# Shaping a nanobody against a LIM domain protein

Our target was a LIM zinc-binding domain-containing protein from Verrucomicrobiaceae, possibly just one domain of it. The site spanned helices, strands and neighboring loops.

Target: MSENSQPEPGVPIPREFHSEYEERPFQTCSRCGEALSTFASYQINKAFRKGECVFEYCFCEPCRDALLEEFSEESKANLMRHQNEHMRQDATSISACAFCGVKREVVPDQDFVITMLGAGLRMLDSLMICETCQLEMHELLSQKTRDVRRKFFEDLPGVPPDWEVWSPEEMEQHKHLKTTKTPDTKPVVKPTFTAKSDGRHQSEDGCMELIWAD

Starting nanobody: QVKLEESGGGSVQTGGSLRLTCAASGRILRSYAIGWFRQAPGKEREFVSGITRNGGYAGYADSVKGRFTISRDNAKNTVDLQMNSLKPEDTAIYYCAADFGFSFWKSESFIGYWGQGTQVTVSS

Computed backbone of the complex, before any changes:
């Protein structure tokens, strides 16, 4: 109770940010497989379509840095300008879109992304971006940056990609990140990119994930 | 865009204190995680301290833990770095930096805006 006694920062990680695949909080980086406890912070991202999580990952600080360092200067400048012009001052939770303010429970198709900054077993900050705002942010990226992101996520092991968010050609890359076997209720079949027949998805690069994320 | 200016630098004796202030103009600083970096002569710029957008978490380099305290004042649109028990090794140009996302990072590749820097000199 003392003002000089700093409580552990943040709050317990909410259920929305637990791994759907593991049915528990994330414990390792999705890219490098290292334990999250060895890093000062990490970022969890989840994409939802029609209310279901269709893509999730957790990046430790070095892996996120590696991705962002490959972005074109044009993309970095455009994203920073967009944040400067449009990010809401009250964007500190997943209850409403960080840019337009639409409430998560009333997003039309329930298509949105959420992200959090974590340390240890605590969530330090979070936000949500609705599909419309995510698409607007995607348009800010140069083709080089779109290619970098696509390739980076195609290399994530252990989660069969939805064509909309990644290409399946390069998913078999990292043994350390293969998920431990769980009950046969594993959520996904590896997608084969047999083509497009309905056009519900945004573009062939499948940008349904949080573009803004660190 | 965001324009960052540092103030509060100067010369001080070992064991002394200084308070650096990062002020933004043209934009609300609250939208950014804010970090302090420093660069001593002949060395690479290094992370000193950072604070999240909402102020819920602050981080420190090992070399300054317990001596430096970062805080933000959204009403004044400023972020301060209180530096106590200063040592000659703390002599450097100190830069305020605005992080590209909602959290601070040690890598410069996430920094969207830098201040011009303010000199801190600690004499023995």
């Amino acid at each position: 109770m003392s003002e000089n006694s700093q409580p552990e920062p943040g709050v317990p990680i909410p259920r929305e940010f637990h791994s759907e695949y593991e049915e528990r909080p994330f414990q390792t980086c999705s890219r490098c497989g290292e334990a999250l406890s060895t890093f000062a912070s990490y970022q969890i991202n989840k994409a939802f379509r029609k209310g279901e999580c269709v893509f999730e990952y957790c990046f430790c600080e070095p892996c996120r840095d590696a991705l962002l360092e490959e972005f074109s200067e044009e993309s970095k400048a455009n994203l920073m300008r967009h944040q400067n012009e449009h990010m809401r001052q009250d964007a500190t939770s997943i209850s409403a879109c960080a840019f337009c303010g639409v409430k998560r429970e009333v997003v039309p198709d329930q298509d949105f992304v959420i992200t959090m900054l974590g340390a240890g077993l605590r969530m330090l900050d979070s936000l949500m971006i609705c599909e419309t705002c995510q698409l607007e942010m995607h348009e800010l990226l140069s083709q080089k940056t779109r290619d970098v992101r696509r390739k980076f996520f195609e290399d994530l092991p252990g989660v069969p990609p939805d064509w909309e968010v990644w290409s399946p050609e390069e998913m078999e890359q990292h043994k350390h990140l293969k998920t431990t076997k769980t009950p046969d209720t594993k959520p996904v079949v590896k997608p084969t990119f047999t083509a497009k027949s309905d056009g519900r998805h945004q573009s062939e690069d499948g940008c349904m994930e949080l573009i803004w994320a660190d | 865009q965001v324009k960052l200016e540092e103030s509060g630098g100067g010369s001080v004796q070992t064991g002394g204190s200084l308070r650096l202030t990062c002020a933004a103009s043209g934009r609300i600083l609250r939208s950014y995680a804010i970090g302090w970096f420093r660069q001593a002569p002949g060395k690479e710029r290094e992370f000193v301290s950072g604070i999240t957008r909402n102020g819920g978490y602050a981080g420190y380099a090992d070399s300054v833990k317990g001596r430096f305290t970062i805080s933000r004042d959204n009403a004044k649109n400023t972020v301060d770095l209180q530096m106590n028990s200063l040592k000659p090794e703390d002599t450097a140009i100190y830069y305020c930096a605005a992080d590209f996302g909602f959290s601070f990072w040690k890598s410069e590749s996430f920094i969207g805006y830098w201040g011009q820097g303010t000199q801190v000199t600690v004499s023995s």

Nothing here was measured: the structures were predicted, and every binding outcome was computed from their interfaces. Numbering runs sequentially along each chain, not by an antibody scheme. Changed residues always belong to the nanobody, and the partners they touch to the target. The starting design was our first lead.

## 1. Positions 28, 30, 101 and 110

We began with p.Ile28Gln, p.Arg30Glu, p.Gly101Arg and p.Phe110Arg. Ile28 and Arg30 rested on target Gln89, Gly101 grazed Gln83, and Phe110 lay against Asp65 and Leu68. The variant ranked worse than the start. No reliable binding arrangement emerged, so we could not tell which change was responsible.

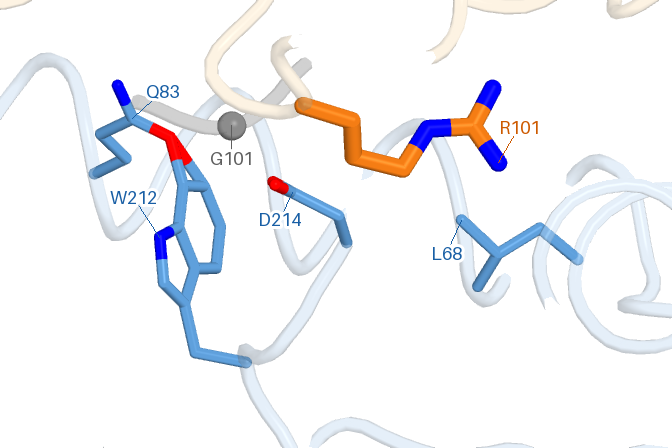
The p.Gly101Arg change, overlaid on the lead's pose near Gln83 and Trp212, with the old side chain gray, the new orange and target residues blue. Throughout, dashed lines are the polar contacts of just the one model drawn; only those that persist from model to model count as bonds in the text.

## 2. Positions 27, 53, 102 and 112

Next came p.Arg27Asp, p.Arg53Ala, p.Phe102Ser and p.Gly112Arg. Arg27 hydrogen-bonded to target Asn84, while Arg53 bonded to Ala91's backbone and formed a salt bridge with Asp125. Phe102 sat on the strands, among Met116, Leu117 and Leu127, and Gly112 brushed Met80.

Predicted binding was reduced, and the pose became uncertain. Losing a salt bridge and a large hydrophobic contact together was a plausible cause.

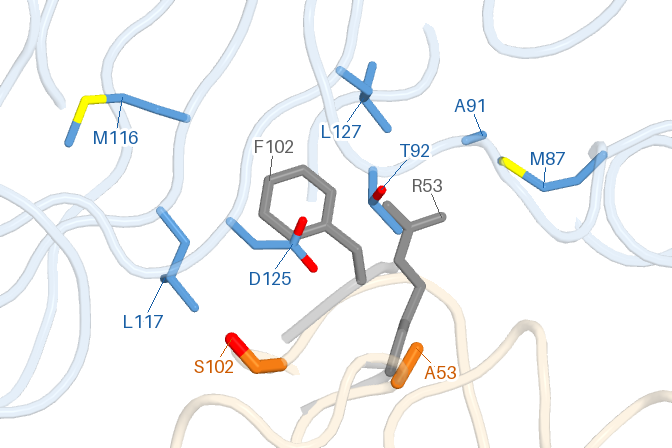
Changes p.Phe102Ser and p.Arg53Ala, overlaid on the lead's pose beside target Ala91, Leu117 and Asp125.

## 3. Positions 30, 102, 109 and 110

This variant combined p.Arg30Ile, p.Phe102Asp, p.Ser109Arg and p.Phe110Leu. The old residues touched, respectively, target Gln89, the strands, Glu69 through a hydrogen bond, and Asp65 with Leu68. It underperformed in silico, without a trustworthy pose. One suspect was the new aspartate, which would put negative charge among leucines and near target Asp125.

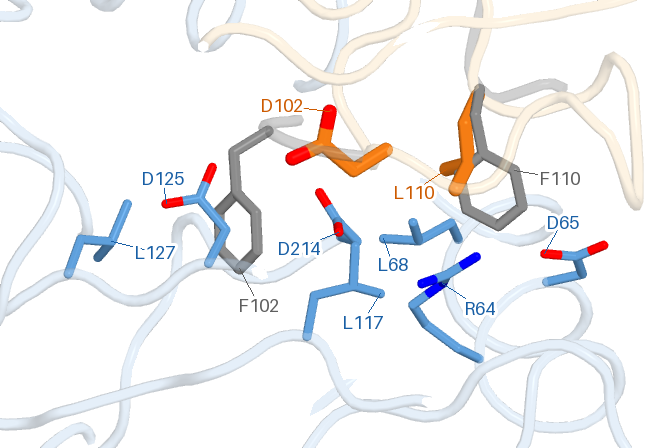
Changes p.Phe102Asp and p.Phe110Leu, overlaid on the lead's pose by target Leu68, Asp125 and Leu127.

## 4. Positions 30, 54, 110 and 112

Here we had p.Arg30Ile, p.Asn54Ser, p.Phe110Val and p.Gly112Arg. Arg30 and Phe110 leaned on target Gln89 and Leu68 respectively; Asn54 only skimmed Thr92, Leu124 and Asp125, and Gly112 skimmed Met80. The set was predicted to be damaging. With the placement unresolved, contacts offered no explanation.

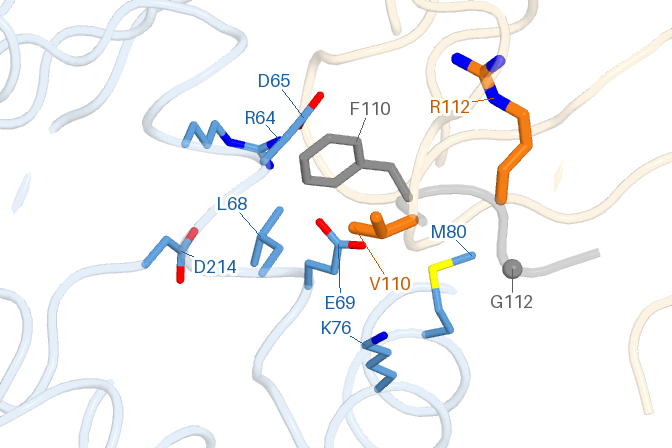
Changes p.Phe110Val and p.Gly112Arg near target Leu68, Lys76 and Met80.

## 5. Positions 100, 102, 103 and 107

Within CDR3, the changes were p.Phe100Ile, p.Phe102Leu, p.Ser103Thr and p.Ser107Phe. Phe100 nestled against target Lys76, Leu79 and Met80, Phe102 covered the strands, Ser103 grazed Arg64, and Ser107 hydrogen-bonded to Glu69.

The variant was predicted to bind more weakly and found no convincing pose. Branched side chains may have fitted less well than flat rings, although the loss of Ser107's hydroxyl could also have mattered.

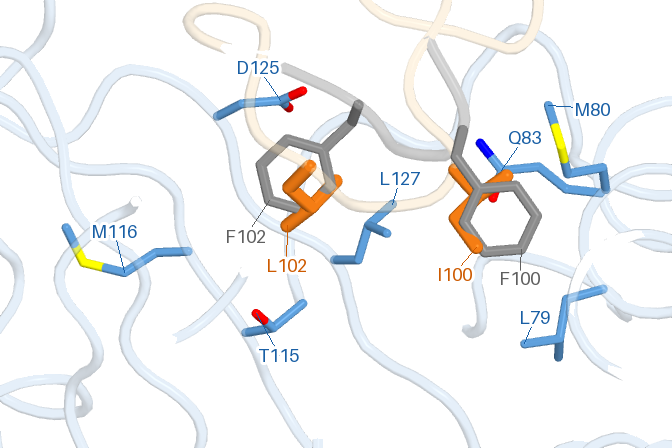
Changes p.Phe102Leu and p.Phe100Ile among target Leu79, Met80, Met116 and Leu127.

## 6. Positions 100, 102, 110 and 112

Now p.Phe100Tyr, p.Phe102Tyr and p.Phe110Tyr accompanied p.Gly112Asp. The rings had faced target Leu79, Leu117 and Leu68 respectively, with Gly112 at the edge of Met80. This ranked worse, with no dependable pose, leaving the start as the current lead. Burying hydroxyls without partners may have been costly, but the aspartate was an equally untested explanation.

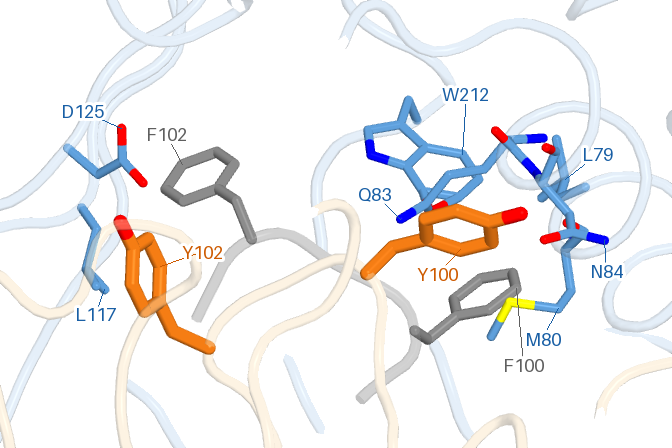
Changes p.Phe102Tyr and p.Phe100Tyr, overlaid on the lead's pose near target Leu79, Met80 and Leu117.

## 7. Positions 28, 56, 99 and 104

We then saw p.Ile28Val, p.Gly56Asn, p.Asp99Met and p.Phe104Ile. Ile28 rested on target Gln89, Gly56 and Asp99 lightly touched Pro9 and Met80 respectively, and Phe104 had no consistent partner. Predicted binding was greatly improved, and this became the current lead.

Asn56 lay against Leu124 and hydrogen-bonded to its backbone, which glycine had no side chain to do. Val28 kept Gln89, while Met99 and Ile104 made only glancing contacts. Elsewhere, nanobody Gly101 gained a backbone bond to Gln83 and Trp105 settled on Asp65 and Leu68, though Ser109 lost its bond to Glu69. Asn56 offered an attractive explanation, but it was never introduced alone.

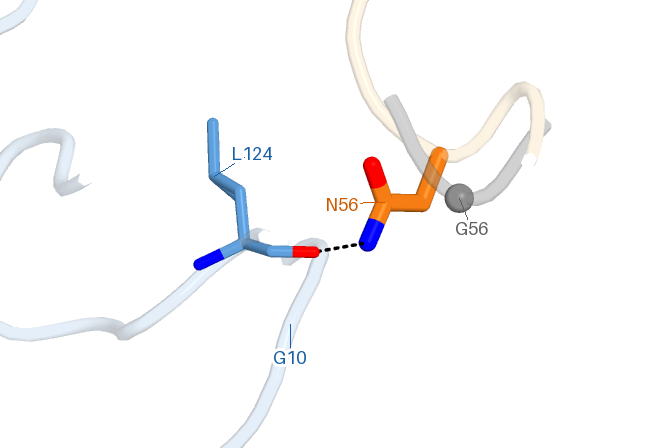
The p.Gly56Asn change beside target Gly10 and Leu124.

## 8. Positions 56 and 102

The pair p.Asn56Phe and p.Phe102Asn replaced the residue bonded to target Leu124 and the ring on the strands. It ranked far worse, and the model could not place it reliably. Presumably each position received unsuitable chemistry: a ring unable to make the hydrogen bond, and an amide against a largely hydrophobic patch.

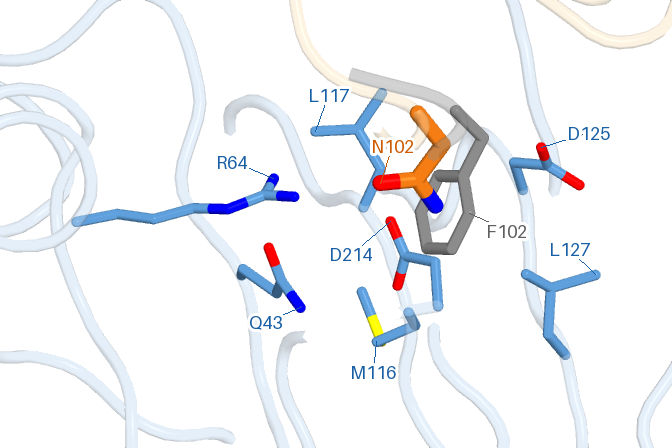
The p.Phe102Asn change among target Met116, Leu117, Asp125 and Leu127.

## 9. Positions 103 and 110

With p.Ser103Thr and p.Phe110Leu, the starting points were Ser103's hydrogen bond to target Arg64 and Phe110's contact with Leu68 and Lys76. Predicted binding was essentially unchanged, so the current lead stayed.

Thr103 traded the bond for packing against Arg64 and Leu117, Leu110 retained Leu68, and nanobody Ser109 recovered its bond to Glu69. Gains and losses apparently balanced, and position 110 did not seem to need a ring.

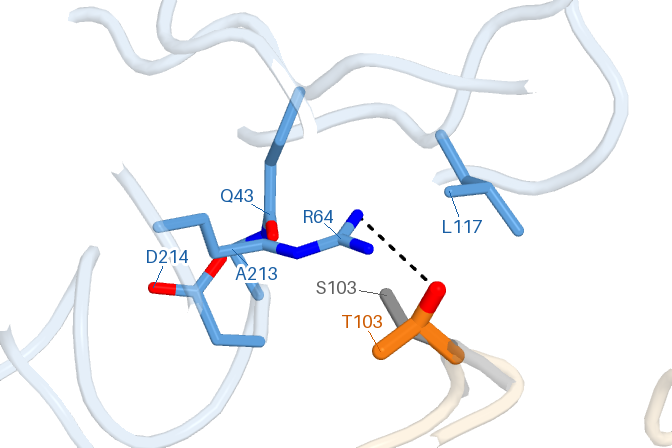
The p.Ser103Thr change near target Gln43, Arg64 and Leu117.

## 10. Positions 30, 100, 101 and 113

This set comprised p.Arg30Tyr, p.Phe100Ile, p.Gly101Val and p.Tyr113Glu. Arg30 touched target Gln89, Phe100 and Tyr113 both pressed on Met80, and Gly101's backbone bonded to Gln83. The variant underperformed badly in silico and lacked a credible pose. Stripping aromatic cover from Met80 may have contributed, as may crowding at the former glycine.

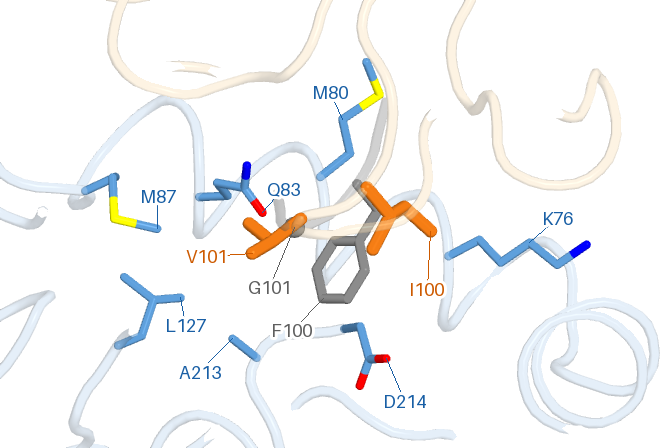
Changes p.Phe100Ile and p.Gly101Val near target Lys76, Met80 and Gln83.

## 11. Positions 31, 100, 103 and 112

The changes were p.Ser31Gly, p.Phe100Ser, p.Ser103Gln and p.Gly112Ile. Ser31's backbone bonded to target Gln83, Phe100 covered Leu79 and Met80, Ser103 bonded to Arg64, and Gly112 brushed Met80. The variant was predicted to bind more weakly.

Ser100 now hydrogen-bonded to Gln83, Gln103 bonded to Gln43 and Arg64 while touching Leu117, and Ile112 reached Asn84. Gly31 lost the backbone bond, however, and nanobody Val28 and Trp105 slipped off Gln89 and Asp65. The new polar contacts probably could not repay these losses and the missing ring.

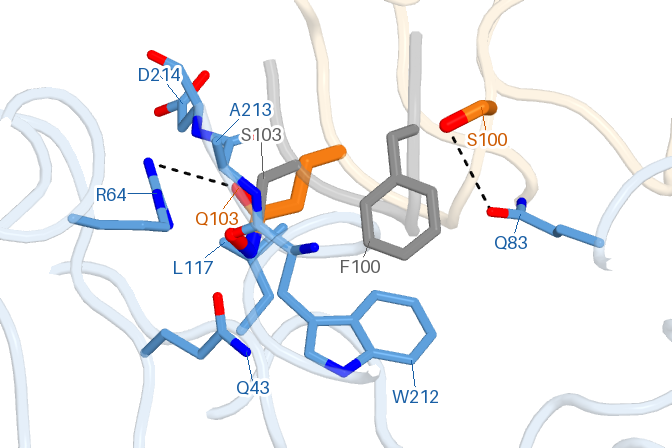
Changes p.Ser103Gln and p.Phe100Ser near target Gln43, Arg64 and Gln83.

## 12. Positions 31 and 32

In CDR1 came p.Ser31Val and p.Tyr32Phe. Ser31 held target Gln83 through its backbone; Tyr32 lay across Met80, Gln83 and Asn84, hydrogen-bonding to the last. The pair strongly outperformed the current lead in silico and replaced it.

Val31 kept the backbone bond and added packing on Met87 and Gln89, while Phe32 preserved the ring contacts without the hydroxyl. Nanobody Phe100 regained Lys76 and Ser109 regained Glu69, although Val28 left Gln89 and Asn56 lost its bond to Leu124. Better hydrophobic coverage was the likely benefit, with credit shared by the pair.

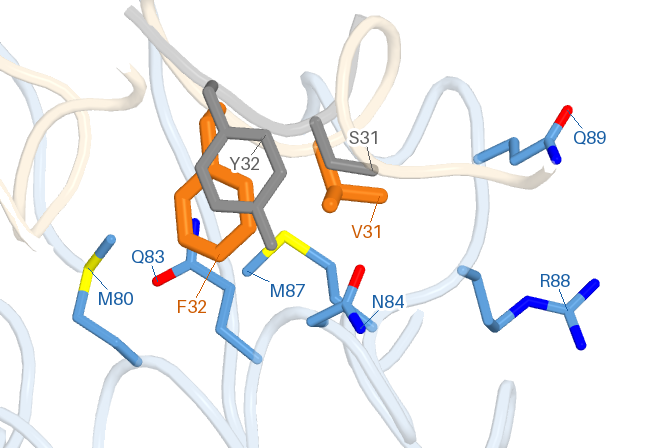
Changes p.Tyr32Phe and p.Ser31Val against target Met80, Gln83, Asn84 and Met87.

## 13. Positions 27, 30, 32 and 100

Then came p.Arg27Lys, p.Arg30His, p.Phe32Leu and p.Phe100Val. Arg27 bonded to the backbone of target Asn84 and Met87, Arg30 rested on Gln89, and both rings touched Met80. Predicted binding was sharply reduced, with no well-defined pose. Smaller hydrophobes may have left the helix poorly covered, and lysine may not have reproduced arginine's forked hydrogen bonding.

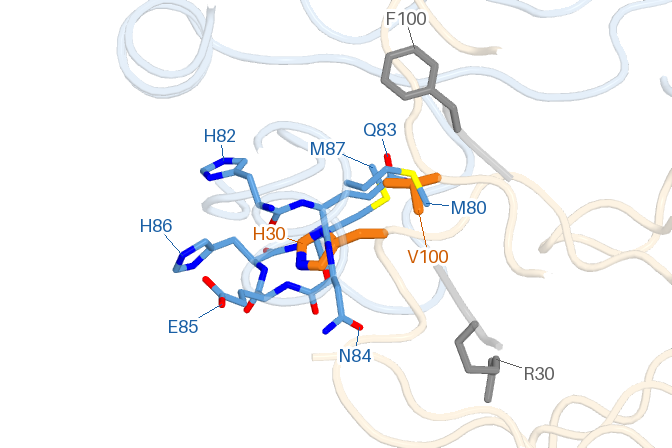
Changes p.Phe100Val and p.Arg30His, overlaid on the lead's pose along target Met80, Gln83 and Met87.

## 14. Positions 30 and 109

For p.Arg30Asn and p.Ser109Leu, the old arginine lay on target Gln89, and the serine bonded to Glu69 and, through its backbone, to Lys76. The combination was predicted to be highly damaging, and its placement was unreliable. The serine's bond to Glu69 had been dispensable in variant 7, so its loss alone seemed an insufficient explanation.

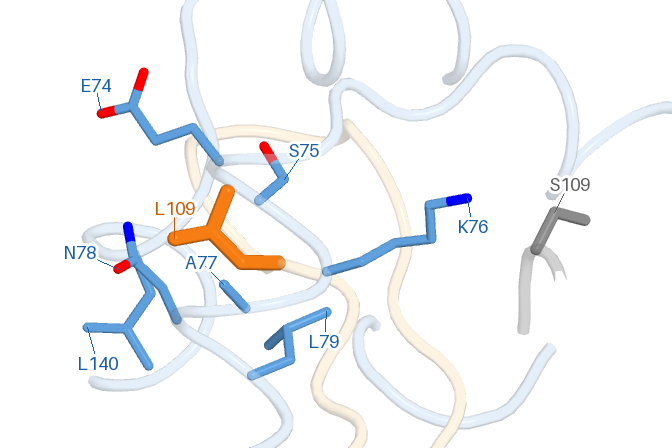
The p.Ser109Leu change, overlaid on the lead's pose near target Ser75, Lys76 and Leu79.

## 15. Positions 53 and 112

Here p.Arg53Trp joined p.Gly112Ala. Arg53 linked target Asp125 and the Ala91 backbone, whereas Gly112 hardly reached Met80. The variant ranked far worse, without a settled pose. Since position 112 had accommodated isoleucine with the pose intact, suspicion fell mainly on tryptophan, which was bulky and could not form the salt bridge.

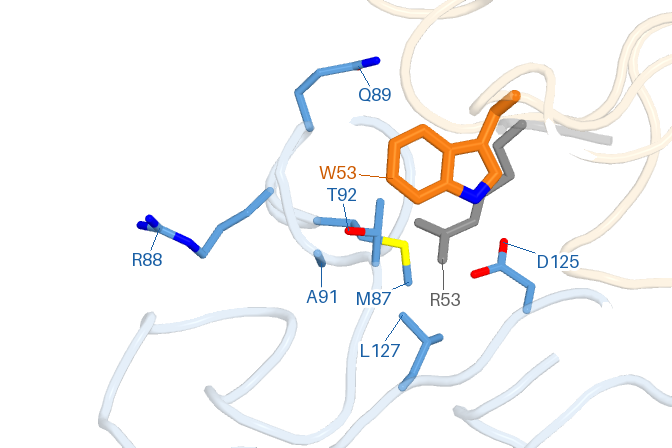
The p.Arg53Trp change near target Ala91, Thr92 and Asp125.

## 16. Positions 29, 103, 105 and 110

This variant carried p.Leu29Ala, p.Ser103Thr, p.Trp105Ser and p.Phe110Leu. Leu29 had no regular partner, Ser103 bonded to target Arg64 and Asp214, Trp105 spread over those residues plus Asp65 and Leu68, and Phe110 touched Leu68 and Glu69. It was predicted to bind more tightly and became the current lead.

Ala29 remained out of contact, Thr103 met Leu117, Ser105 only skimmed Arg64, and Leu110 covered Asp65, Leu68 and Glu69. Nanobody Asn54 gained packing on Asp125 and Asn56 rebonded to Leu124, while Gly101 and Ser109 lost their bonds to Gln83 and Glu69. Smaller side chains perhaps let the loops reseat. The changes at 103 and 110 had been neutral on an earlier lead, so their contribution remained unclear.

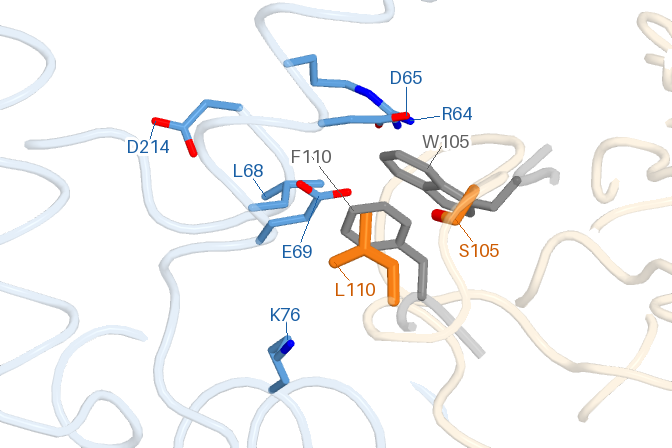
Changes p.Phe110Leu and p.Trp105Ser near target Arg64, Asp65, Leu68 and Glu69.

## 17. Positions 31, 54, 107 and 109

The changes were p.Val31Asn, p.Asn54Gly, p.Ser107Asp and p.Ser109Lys. Val31 touched target Gln83 and Met87, Asn54 bonded to Leu124's backbone and lay on Asp125, Ser107 bonded to Glu69, and Ser109's backbone held Lys76. Predicted binding was reduced.

Asn31 and Lys109 preserved their predecessors' contacts, but Gly54 had no steady partner and Asp107 brought negative charge close to Glu69. Nanobody Tyr57 and Phe100 also shed some packing, despite added bonds from Arg27 and Gly101. Repulsion and lost contacts probably outweighed those gains.

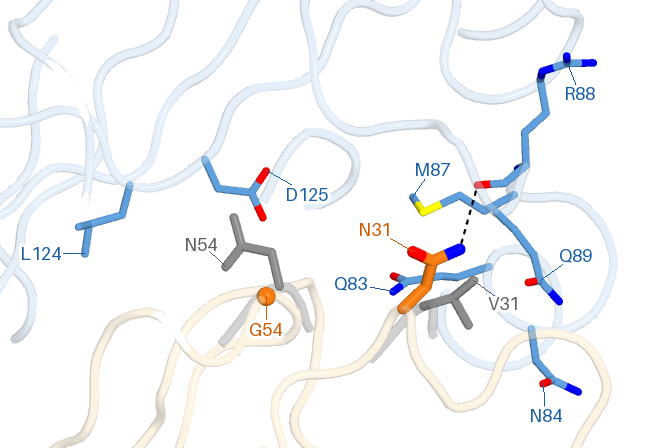
Changes p.Val31Asn and p.Asn54Gly near target Gln83, Met87, Leu124 and Asp125.

## What the predictions favored

The best design was variant 16, which carried forward the changes of variants 7 and 12. It ranked far better than the start and had a confidently modelled interface.

Final nanobody: QVKLEESGGGSVQTGGSLRLTCAASGRVARVFAIGWFRQAPGKEREFVSGITRNGNYAGYADSVKGRFTISRDNAKNTVDLQMNSLKPEDTAIYYCAAMFGFTISKSESLIGYWGQGTQVTVSS

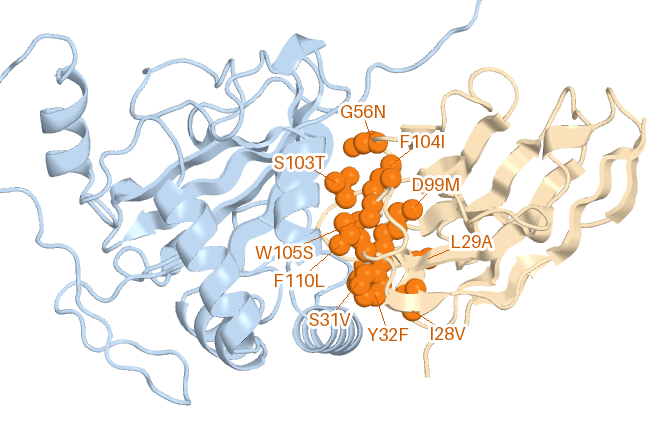
The final complex, with the target pale blue, the nanobody pale orange and side chains differing from the start as orange spheres.

The predictions favored a hydrophobic center: nanobody Phe102 on the target strands around Leu117 and Leu127, Phe100 on Leu79 and Met80, and Phe32 and Tyr113 also covering Met80. Modest side chains suited its margins, with Val31 on Met87, Thr103 on Leu117 and Leu110 on Leu68.

Around that center, they favored well-matched polar groups: nanobody Arg53 opposite target Asp125, Asn54 and Asn56 at the Leu124 backbone, Arg27 at the Asn84 and Met87 backbone, and a neutral Ser107 beside Glu69.

They argued against negative charge facing target Glu69, and against replacing nanobody Phe100, Phe102, Arg53 or Arg30, the last of which rested on Gln89. Every variant altering one of those residues ranked worse, though always alongside other changes, so each preference remained an inference.